Q: The target is the toxin-antitoxin biofilm protein TabA homolog from Shigella flexneri: MIIGNIHNLQPWLPQELRQAIEHIKAHVTAETPKGKHDIEGNRLFYLISEDMTEPYEARRAEYHARYLDIQIVLKGQEGMTFSTQPAGAPDTDWLADKDIAFLPEGVDEKTVILNEGDFVVFYPGEVHKPLCAVGAPAQVRKAVVKMLMA

The starting binder is a nanobody of 118 residues: EVQLVESGGRLVRTGGSLRLSCAASGSISDDISFGWFRQAPGKEREVVALIAWYRGIIWHADFVKGRFTISRDNAKNTVYLQMNSLKPEDTAVYYCAARPEYEDNLYWGQGTQVTVSS

The predicted pose of the binder on its target:
């Protein structure tokens, strides 16, 4: 897990992650359409989303098995939790079809608030709970970079 | 893909009641959350209420608490907003929104106008 801001990239950030974030900065605008945008076919692409945050109690902890995520807040604010512990057995397993699994309640969670330009990186297997409201539920616009891990 | 059609918006007097409906069609699954938003002239769109699919969590904004109630009828794929004790400040276009859990997209209806007269 890595957390930072797209306008303050640390020099030790892995080169592939830096290049992906620089691509977002160069190509994504307020007018970029929602949906999938390819960088390198299915190996590297990003999703532009307009979404709704929900009360923390309505959000589920999740992880991925194949793709690394770079989640970037483009507009609005997102609360997120994450765990430093290994994923337990999922209660919903869609890894084969959708590269996502959901965990039952009781995940050991830590909290972060992402503002505009903040990003978080989740590697395969890293447990996180996105789209938590900070106070009231609200719209959020995000870029989610997907990078296939070999 | 989800399609949403709102209905029921009209002119009502202060203190009146109104029920908005949002009919959902298309690829409807059990893991969809719904929300009602509103946008008054010159203001940003704001969340009024939501009903999450997971654990059935319901949330209402403080400015409508005790007056508005969100609900859903899964058999009809319809989401409702019961609006009581209406005030002129409630005048806005009301939008239904749907958030399928496995998609990175929020679907919107066309909106329905609610006007509350003095």
């Amino acid at each position: 897990m890595i957390i930072g801001n797209i306008h303050n990239l640390q020099p030790w950030l892995p080169q592939e992650l830096r290049q992906a974030i620089e691509h977002i900065k160069a190509h994504v605008t307020a007018e970029t359409p929602k949906g999938k945008h390819d960088i390198e076919g299915n190996r590297l692409f990003y999703l532009i989303s307009e979404d709704m945050t929900e009360p923390y109690e309505a959000r589920r902890a999740e992880y991925h098995a194949r793709y690394l995520d770079i989640q970037i807040v483009l507009k609005g604010q997102e609360g997120m939790t994450f765990s430093t512990q290994p994923a337990g057995a999922p209660d919903t397993d869609w890894l084969a079809d959708k590269d996502i699994a959901f965990l039952p309640e009781g995940v050991d969670e830590k909290t972060v608030i992402l503002n505009e330009g903040d990003f978080v990186v989740f590697y395969p297997g890293e447990v996180h709970k996105p789209l938590c409201a900070v106070g009231a539920p609200a719209q959020v616009r995000k870029a989610v970079v997907k990078m296939l891990m070999a | 893909e989800v399609q949403l059609v709102e209905s029921g918006g009209r002119l009502v007097r202060t203190g009146g009641s109104l029920r908005l409906s949002c009919a959902a069609s298309g690829s409807i699954s059990d893991d969809i959350s719904f929300g009602w938003f509103r946008q008054a002239p010159g203001k940003e769109r704001e969340v009024v209420a939501l009903i999450a699919w997971y654990r059935g969590i319901i949330w209402h904004a403080d400015f409508v608490k005790g007056r508005f109630t969100i609900s859903r009828d899964n058999a009809k794929n319809t989401v409702y907003l019961q609006m009581n004790s209406l005030k002129p400040e409630d005048t806005a276009v009301y939008y239904c929104a749907a958030r399928p859990e496995y998609e990175d997209n929020l679907y919107w209806g066309q909106g329905t106008q609610v006007t509350v007269s003095s």

How does it sit on the target?

A: All structures and binding effects here are computed, not measured. Numbering is sequential along each chain, with no antibody scheme. The binder's CDR2 lies over target Pro55, Ala58 and Arg60, while CDR1 hydrogen-bonds to target Glu54. CDR3 follows the target strand from Glu50 to Met52, and framework residues cover target Met52, Pro137 and Gln139. Each mutant is compared with its parent, the best design so far.

Q: Claim: Arg55His/Trp59Ser/Tyr102Met/Leu106Gly binds better than the parent. Agree or disagree?

A: Disagree; it is predicted to be about equal. In CDR2, His55 hydrogen-bonds to target Glu105 instead of the Glu57 backbone, and Ser59 gives up most of tryptophan's contact with target Pro55, Ala136 and Pro137. In CDR3, Met102 keeps target Trp94 and adds Lys98 and Phe102. Gly106 trades leucine's hold on the target strand for backbone bonds to Lys34 and Asp51. Gains and losses may cancel, and the parent stays.

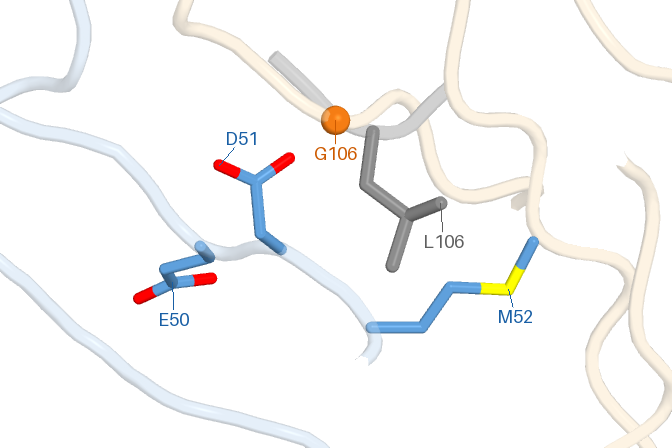
Leu106Gly beside target Glu50, Asp51 and Met52, with the old side chain gray, the new one orange and target residues blue. Only one of the repeated predictions is pictured each time, with dashes for its possible hydrogen bonds; the discussion ignores those that don't recur across predictions.

Q: How does Trp53Ser/Asp104Pro affect the bound state?

A: Its computed stability is essentially unaltered, so neither substitution is kept. Shrinking CDR2's Trp53 removes its contact with target Arg60. In CDR3, Pro104 rests against target Ser49 and eliminates a negative charge near Asp51, which perhaps compensates.

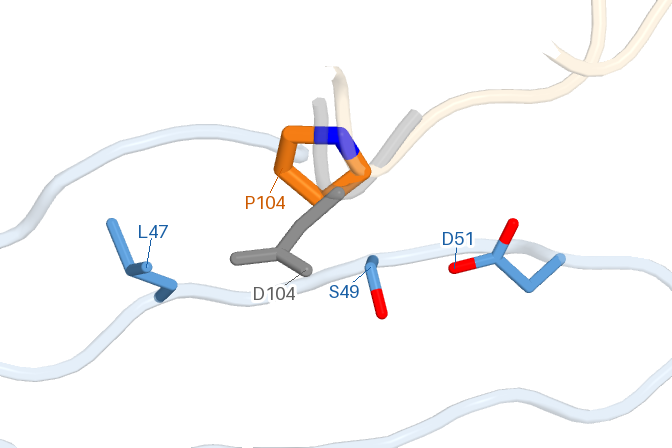
Asp104Pro with target Leu47, Ser49 and Asp51.

Q: Give a verdict on Glu101Leu/Asp104Pro: tighter, looser or the same?

A: About the same, by prediction. CDR3's Glu101 forms a salt bridge with target Arg59 but lies near the acidic Glu54 and Glu62; leucine instead meets the target's aromatic Trp94 and Phe102. Pro104 touches and hydrogen-bonds to target Ser49. Hydrogen bonds lost elsewhere, to target Glu57 and Lys34, may offset this. The parent is unchanged.

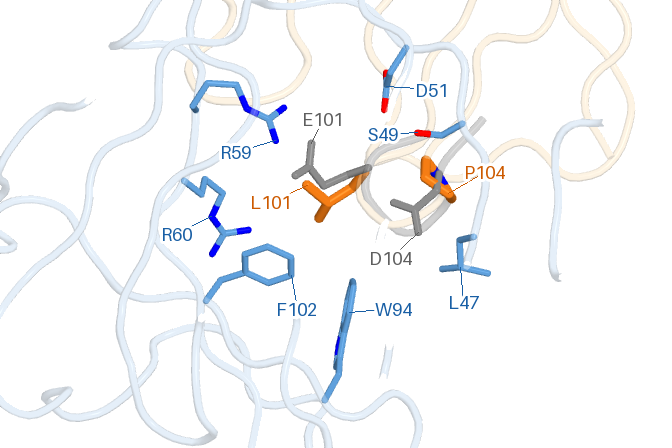
Glu101Leu/Asp104Pro with target Ser49, Asp51, Arg59, Trp94 and Phe102.

Q: Would you agree that Ser33Glu improves on the parent?

A: No, it is predicted to bind worse and is dropped. CDR1's Ser33 hydrogen-bonds to target Glu54. Glutamate puts a negative charge beside that same acid, probably turning attraction into repulsion.

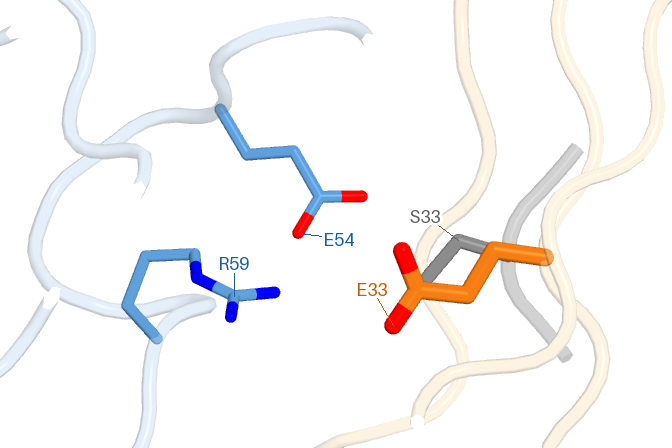
Ser33Glu with target Glu54 and Arg59.

Q: What is the impact of Leu106Glu on the bound state?

A: Its modelled stability hardly changes. Binder Leu106 pairs with the target Glu50 backbone and lies against Asp51 and Met52, whereas glutamate only grazes target Gln139. The binder shifts, and its Arg99 takes up a bond to that backbone, possibly cushioning the loss. Leucine stays.

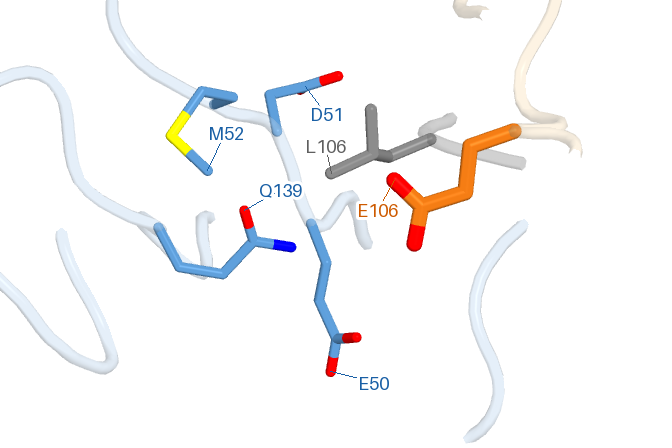
Leu106Glu with target Glu50, Asp51, Met52 and Gln139.

Q: Is Arg99Lys/Leu106Gln tighter, looser or the same?

A: Predicted binding is about the same, and the parent stands. In CDR3, Lys99 preserves arginine's salt bridge to target Asp51 without its close approach to the positive Arg59. That may balance Gln106 leaving the target strand and merely brushing Gln139.

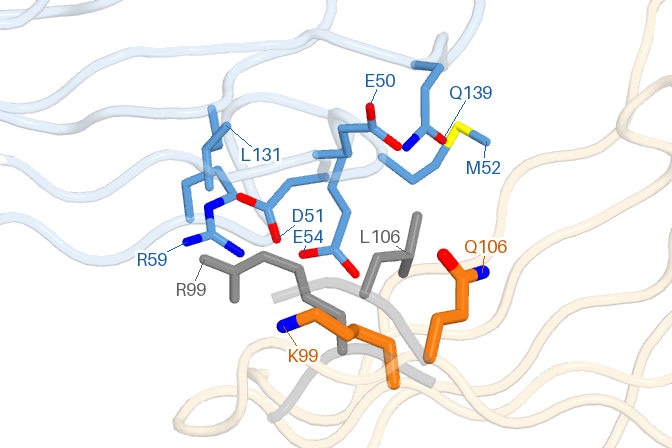
Arg99Lys/Leu106Gln with target Glu50, Asp51, Met52, Arg59 and Gln139.

Q: Claim: Asp31Trp/Tyr54Asp is a better binder. Agree?

A: Disagree; the prediction is roughly a tie, so it is set aside. CDR1's Asp31 scarcely reaches target Trp94, while tryptophan covers Thr92, Trp94 and Phe102. CDR2's Asp54 gives up target Ala58 but gains a salt bridge to Arg60. The contacts do not clearly explain why these additions bring no benefit.

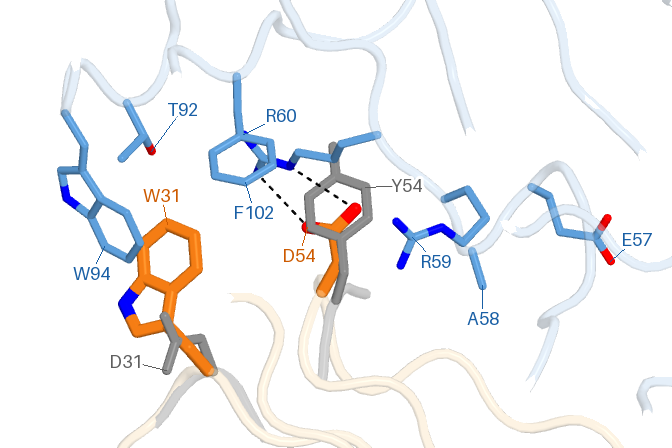
Asp31Trp/Tyr54Asp with target Ala58, Arg60, Thr92, Trp94 and Phe102.

Q: How would you characterise the effect of Arg99Gln/Glu101Leu on the bound state?

A: It is slightly stabilised in the prediction, and this mutant becomes the parent. Gln99 forfeits the salt bridge to target Asp51, but lies against Met52 and hydrogen-bonds to its backbone and to Glu54. Leu101 exchanges the bridge to target Arg59 for contact with Trp94 and Phe102. Neutral side chains may suit this patch of mixed charge, where each old residue also faced a like charge, though neither substitution is tested alone.

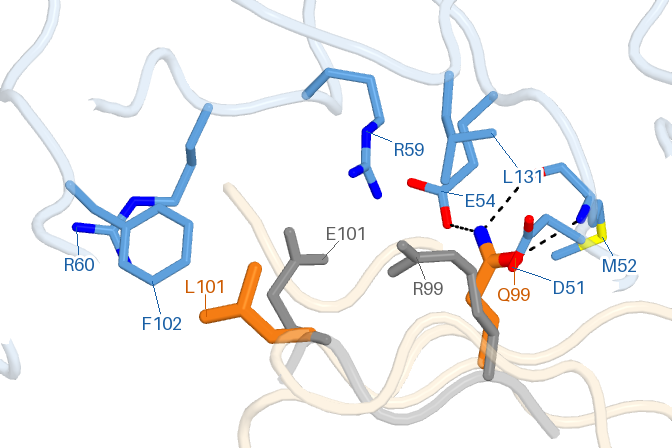
Arg99Gln/Glu101Leu with target Asp51, Met52, Glu54, Arg59 and Phe102.

Q: Your verdict on Asp104Tyr: tighter, looser or the same?

A: Much the same, as computed, so it is not kept. Tyrosine removes the binder's acid from beside target Asp51 and hydrogen-bonds to target Glu62. Both changes look favorable, so the contacts leave the tie unexplained.

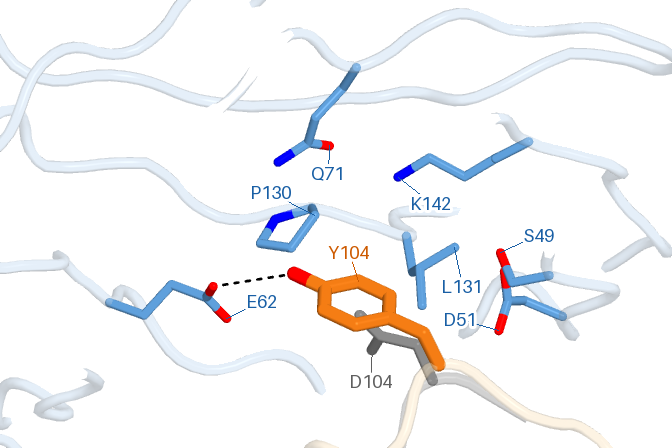
Asp104Tyr with target Asp51, Glu62 and Gln71.

Q: Gly35Phe/Gln99Ile binds better than the parent: agree or disagree?

A: Disagree; predicted binding is worse, and the parent remains. CDR1's Gly35 hardly meets target Met52, whereas phenylalanine presses against Met52 and Pro137. Ile99 touches target Asp51, but its side chain cannot make glutamine's hydrogen bonds. Binder Leu50 also loses target Pro137, so crowding, the missing bonds or both could be responsible.

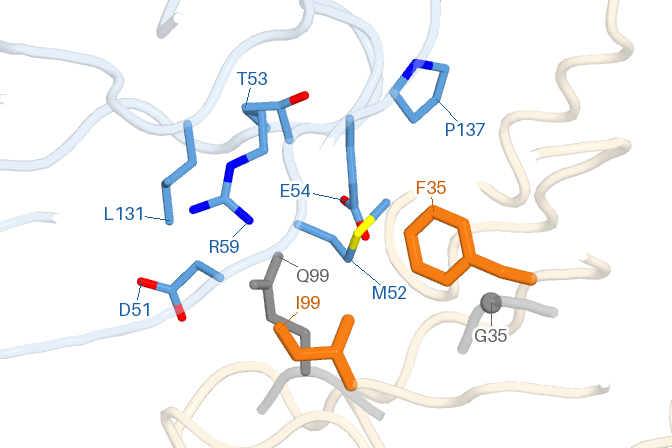
Gly35Phe/Gln99Ile with target Asp51, Met52, Glu54 and Pro137.

Q: What does Trp53Asp/Leu101Trp/Tyr102Glu/Asn105Arg do to the bound state?

A: Its expected stability is about unaltered, and nothing carries forward. Binder Asp53 lets go of target Arg60, while Trp101 adds target Arg60 and Thr92 to leucine's contacts. Binder Glu102 retains target Trp94 but loses Lys98 and Ile100. Binder Arg105 keeps the backbone bond to target Asp51 but not the bond to Lys34. The larger ring may simply offset these losses.

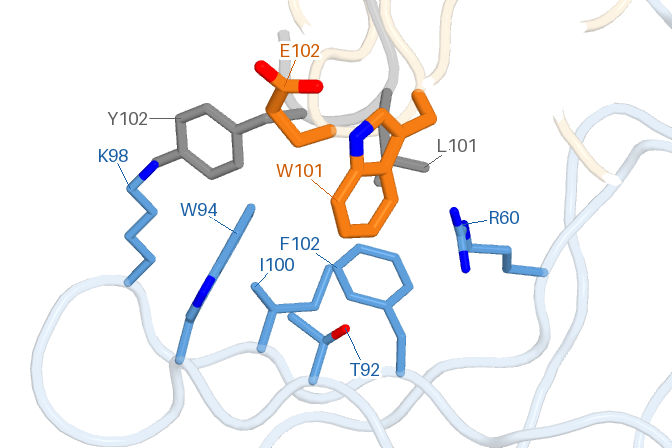
Leu101Trp/Tyr102Glu with target Arg60, Thr92, Trp94, Lys98, Ile100 and Phe102.

Q: Tighter, looser or the same for Tyr102Gly?

A: Slightly tighter by prediction, making it the new parent. Binder Tyr102 leans on target Trp94, Lys98 and Ile100; glycine only skims target Ile100 and Phe102. Meanwhile, binder Leu101 gains contact with target Arg60. Lost contact does not explain a gain, but glycine's flexibility may let CDR3 settle more comfortably.

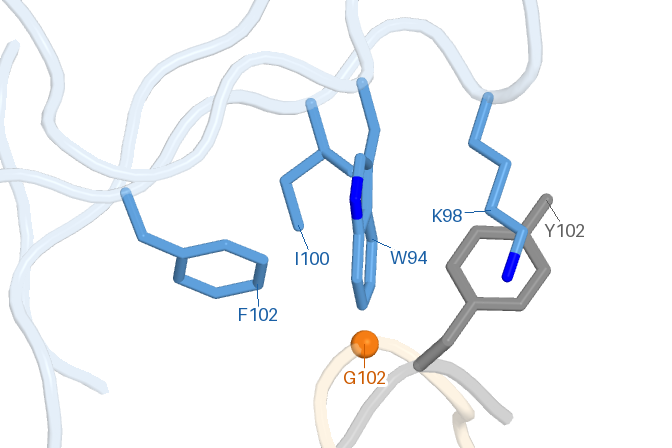
Tyr102Gly with target Trp94, Lys98, Ile100 and Phe102.

Q: Claim: Trp53Ser/Gln99Arg outperforms this parent. Agree?

A: Disagree; it is modelled to bind worse and is discarded. Binder position 53 has no lasting contact before or after, which points tentatively to Arg99. Arginine keeps the bond to the target Met52 backbone and forms salt bridges with Asp51 and Glu54, but sits near target Arg59. That repulsion, with contacts lost elsewhere in CDR2, may outweigh the bridges.

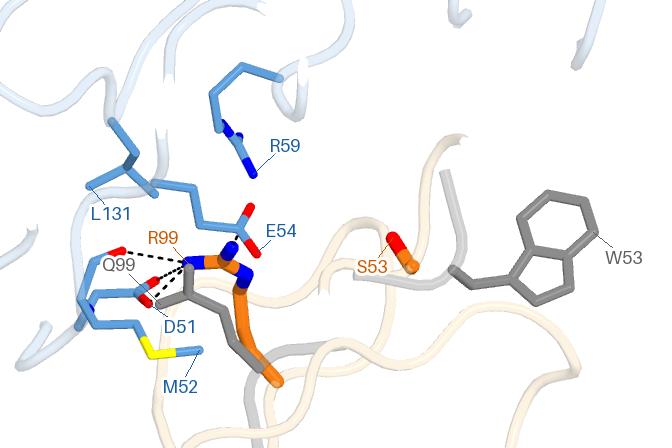
Trp53Ser/Gln99Arg with target Asp51, Met52, Glu54 and Arg59.

Q: How does the bound state respond to Ile57Val?

A: It is predicted to be about as stable, and isoleucine stays. The shorter CDR2 side chain still reaches target Pro55, Glu57 and Ala58, suggesting that the extra carbon matters little.

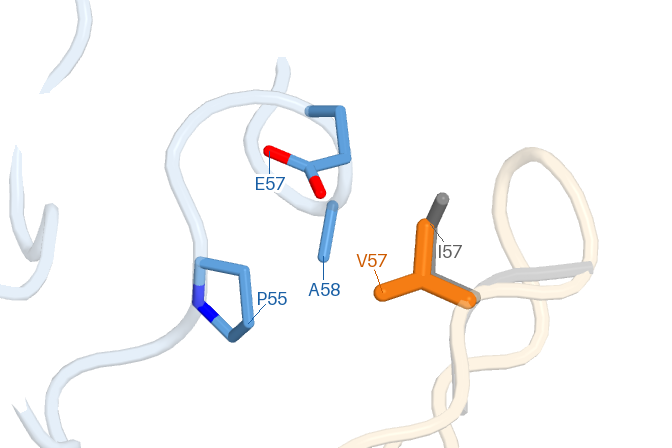
Ile57Val with target Pro55, Glu57 and Ala58.

Q: And Asp104Tyr on the current parent: tighter, looser or the same?

A: Computed binding is about the same, so the parent holds. The like charge near target Asp51 disappears, and the ring now lies on target Leu47, Ser49 and Val144. Its different placement from before may mean that it has no strongly preferred seat in these loops.

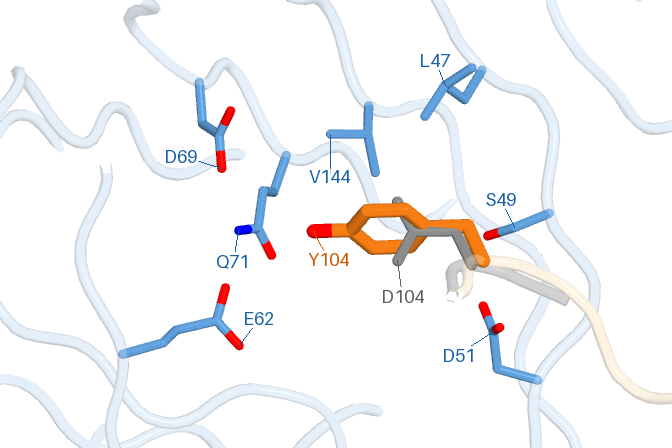
Asp104Tyr with target Leu47, Ser49, Asp51 and Val144.

Q: Claim: Trp53Ser/Pro100Tyr/Asp104Tyr/Asn105Gly binds better than the parent. Agree or disagree?

A: Agree, it is predicted to bind better and becomes the parent. Binder positions 53 and 100 make no persistent target contact before or after. Tyr104 replaces the repelling acid, nestles against target Asp51, Leu131, Lys142 and Val144, and hydrogen-bonds to Gln71. Gly105 keeps the backbone bond to target Asp51 while losing Lys34. Since Asp104Tyr alone makes little difference, removing proline and adding glycine may reshape CDR3 to seat the ring, but the credit belongs to the combination.

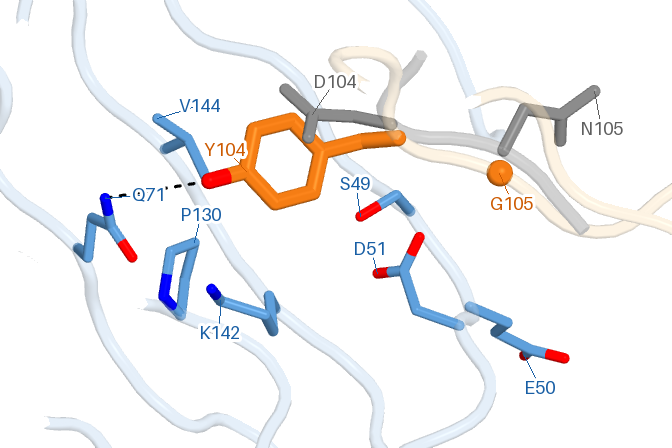
Asp104Tyr/Asn105Gly with target Asp51, Gln71, Lys142 and Val144.

Q: Which design is best overall?

A: The one carrying Trp53Ser/Arg99Gln/Pro100Tyr/Glu101Leu/Tyr102Gly/Asp104Tyr/Asn105Gly. It is predicted to bind far better than the start, with a confidently modelled interface. Its sequence is: EVQLVESGGRLVRTGGSLRLSCAASGSISDDISFGWFRQAPGKEREVVALIASYRGIIWHADFVKGRFTISRDNAKNTVYLQMNSLKPEDTAVYYCAAQYLGEYGLYWGQGTQVTVSS

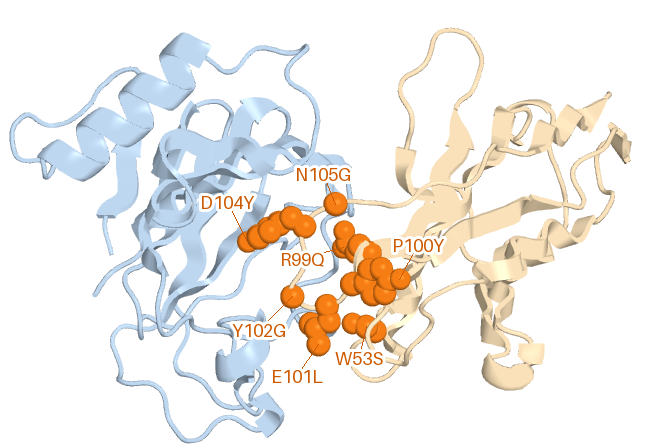
The whole final complex, with the target pale blue, the binder pale orange and side chains that differ from the start as orange spheres.

Q: What does this target want from a binder?

A: The predictions favor a CDR3 with fewer charges. That means glutamine at 99 to hydrogen-bond with target Met52 and Glu54, and a hydrophobic residue at 101 against target Trp94 and Phe102. Glycine at 102 helps slightly. Tyrosine at 104, beside target Leu131 and Val144, is favored only in combination, here with binder Ser53, Tyr100 and Gly105.

Around these, the best model has the small, polar Ser33 bonding to target Glu54, and Leu106 pairing with the target strand, although that leucine is replaceable in early mutants. The binder's hydrophobic Phe37, Val47, Leu50 and Trp59 together cover target Met52, Pro55 and Pro137, while its Tyr54 and Arg55 engage target Glu105.

The predictions argue against glutamate at binder position 33. Less certainly, because they come in pairs of substitutions, they also disfavor arginine or isoleucine at 99 and phenylalanine at 35. An extra salt bridge or a larger ring does not reliably improve predicted binding.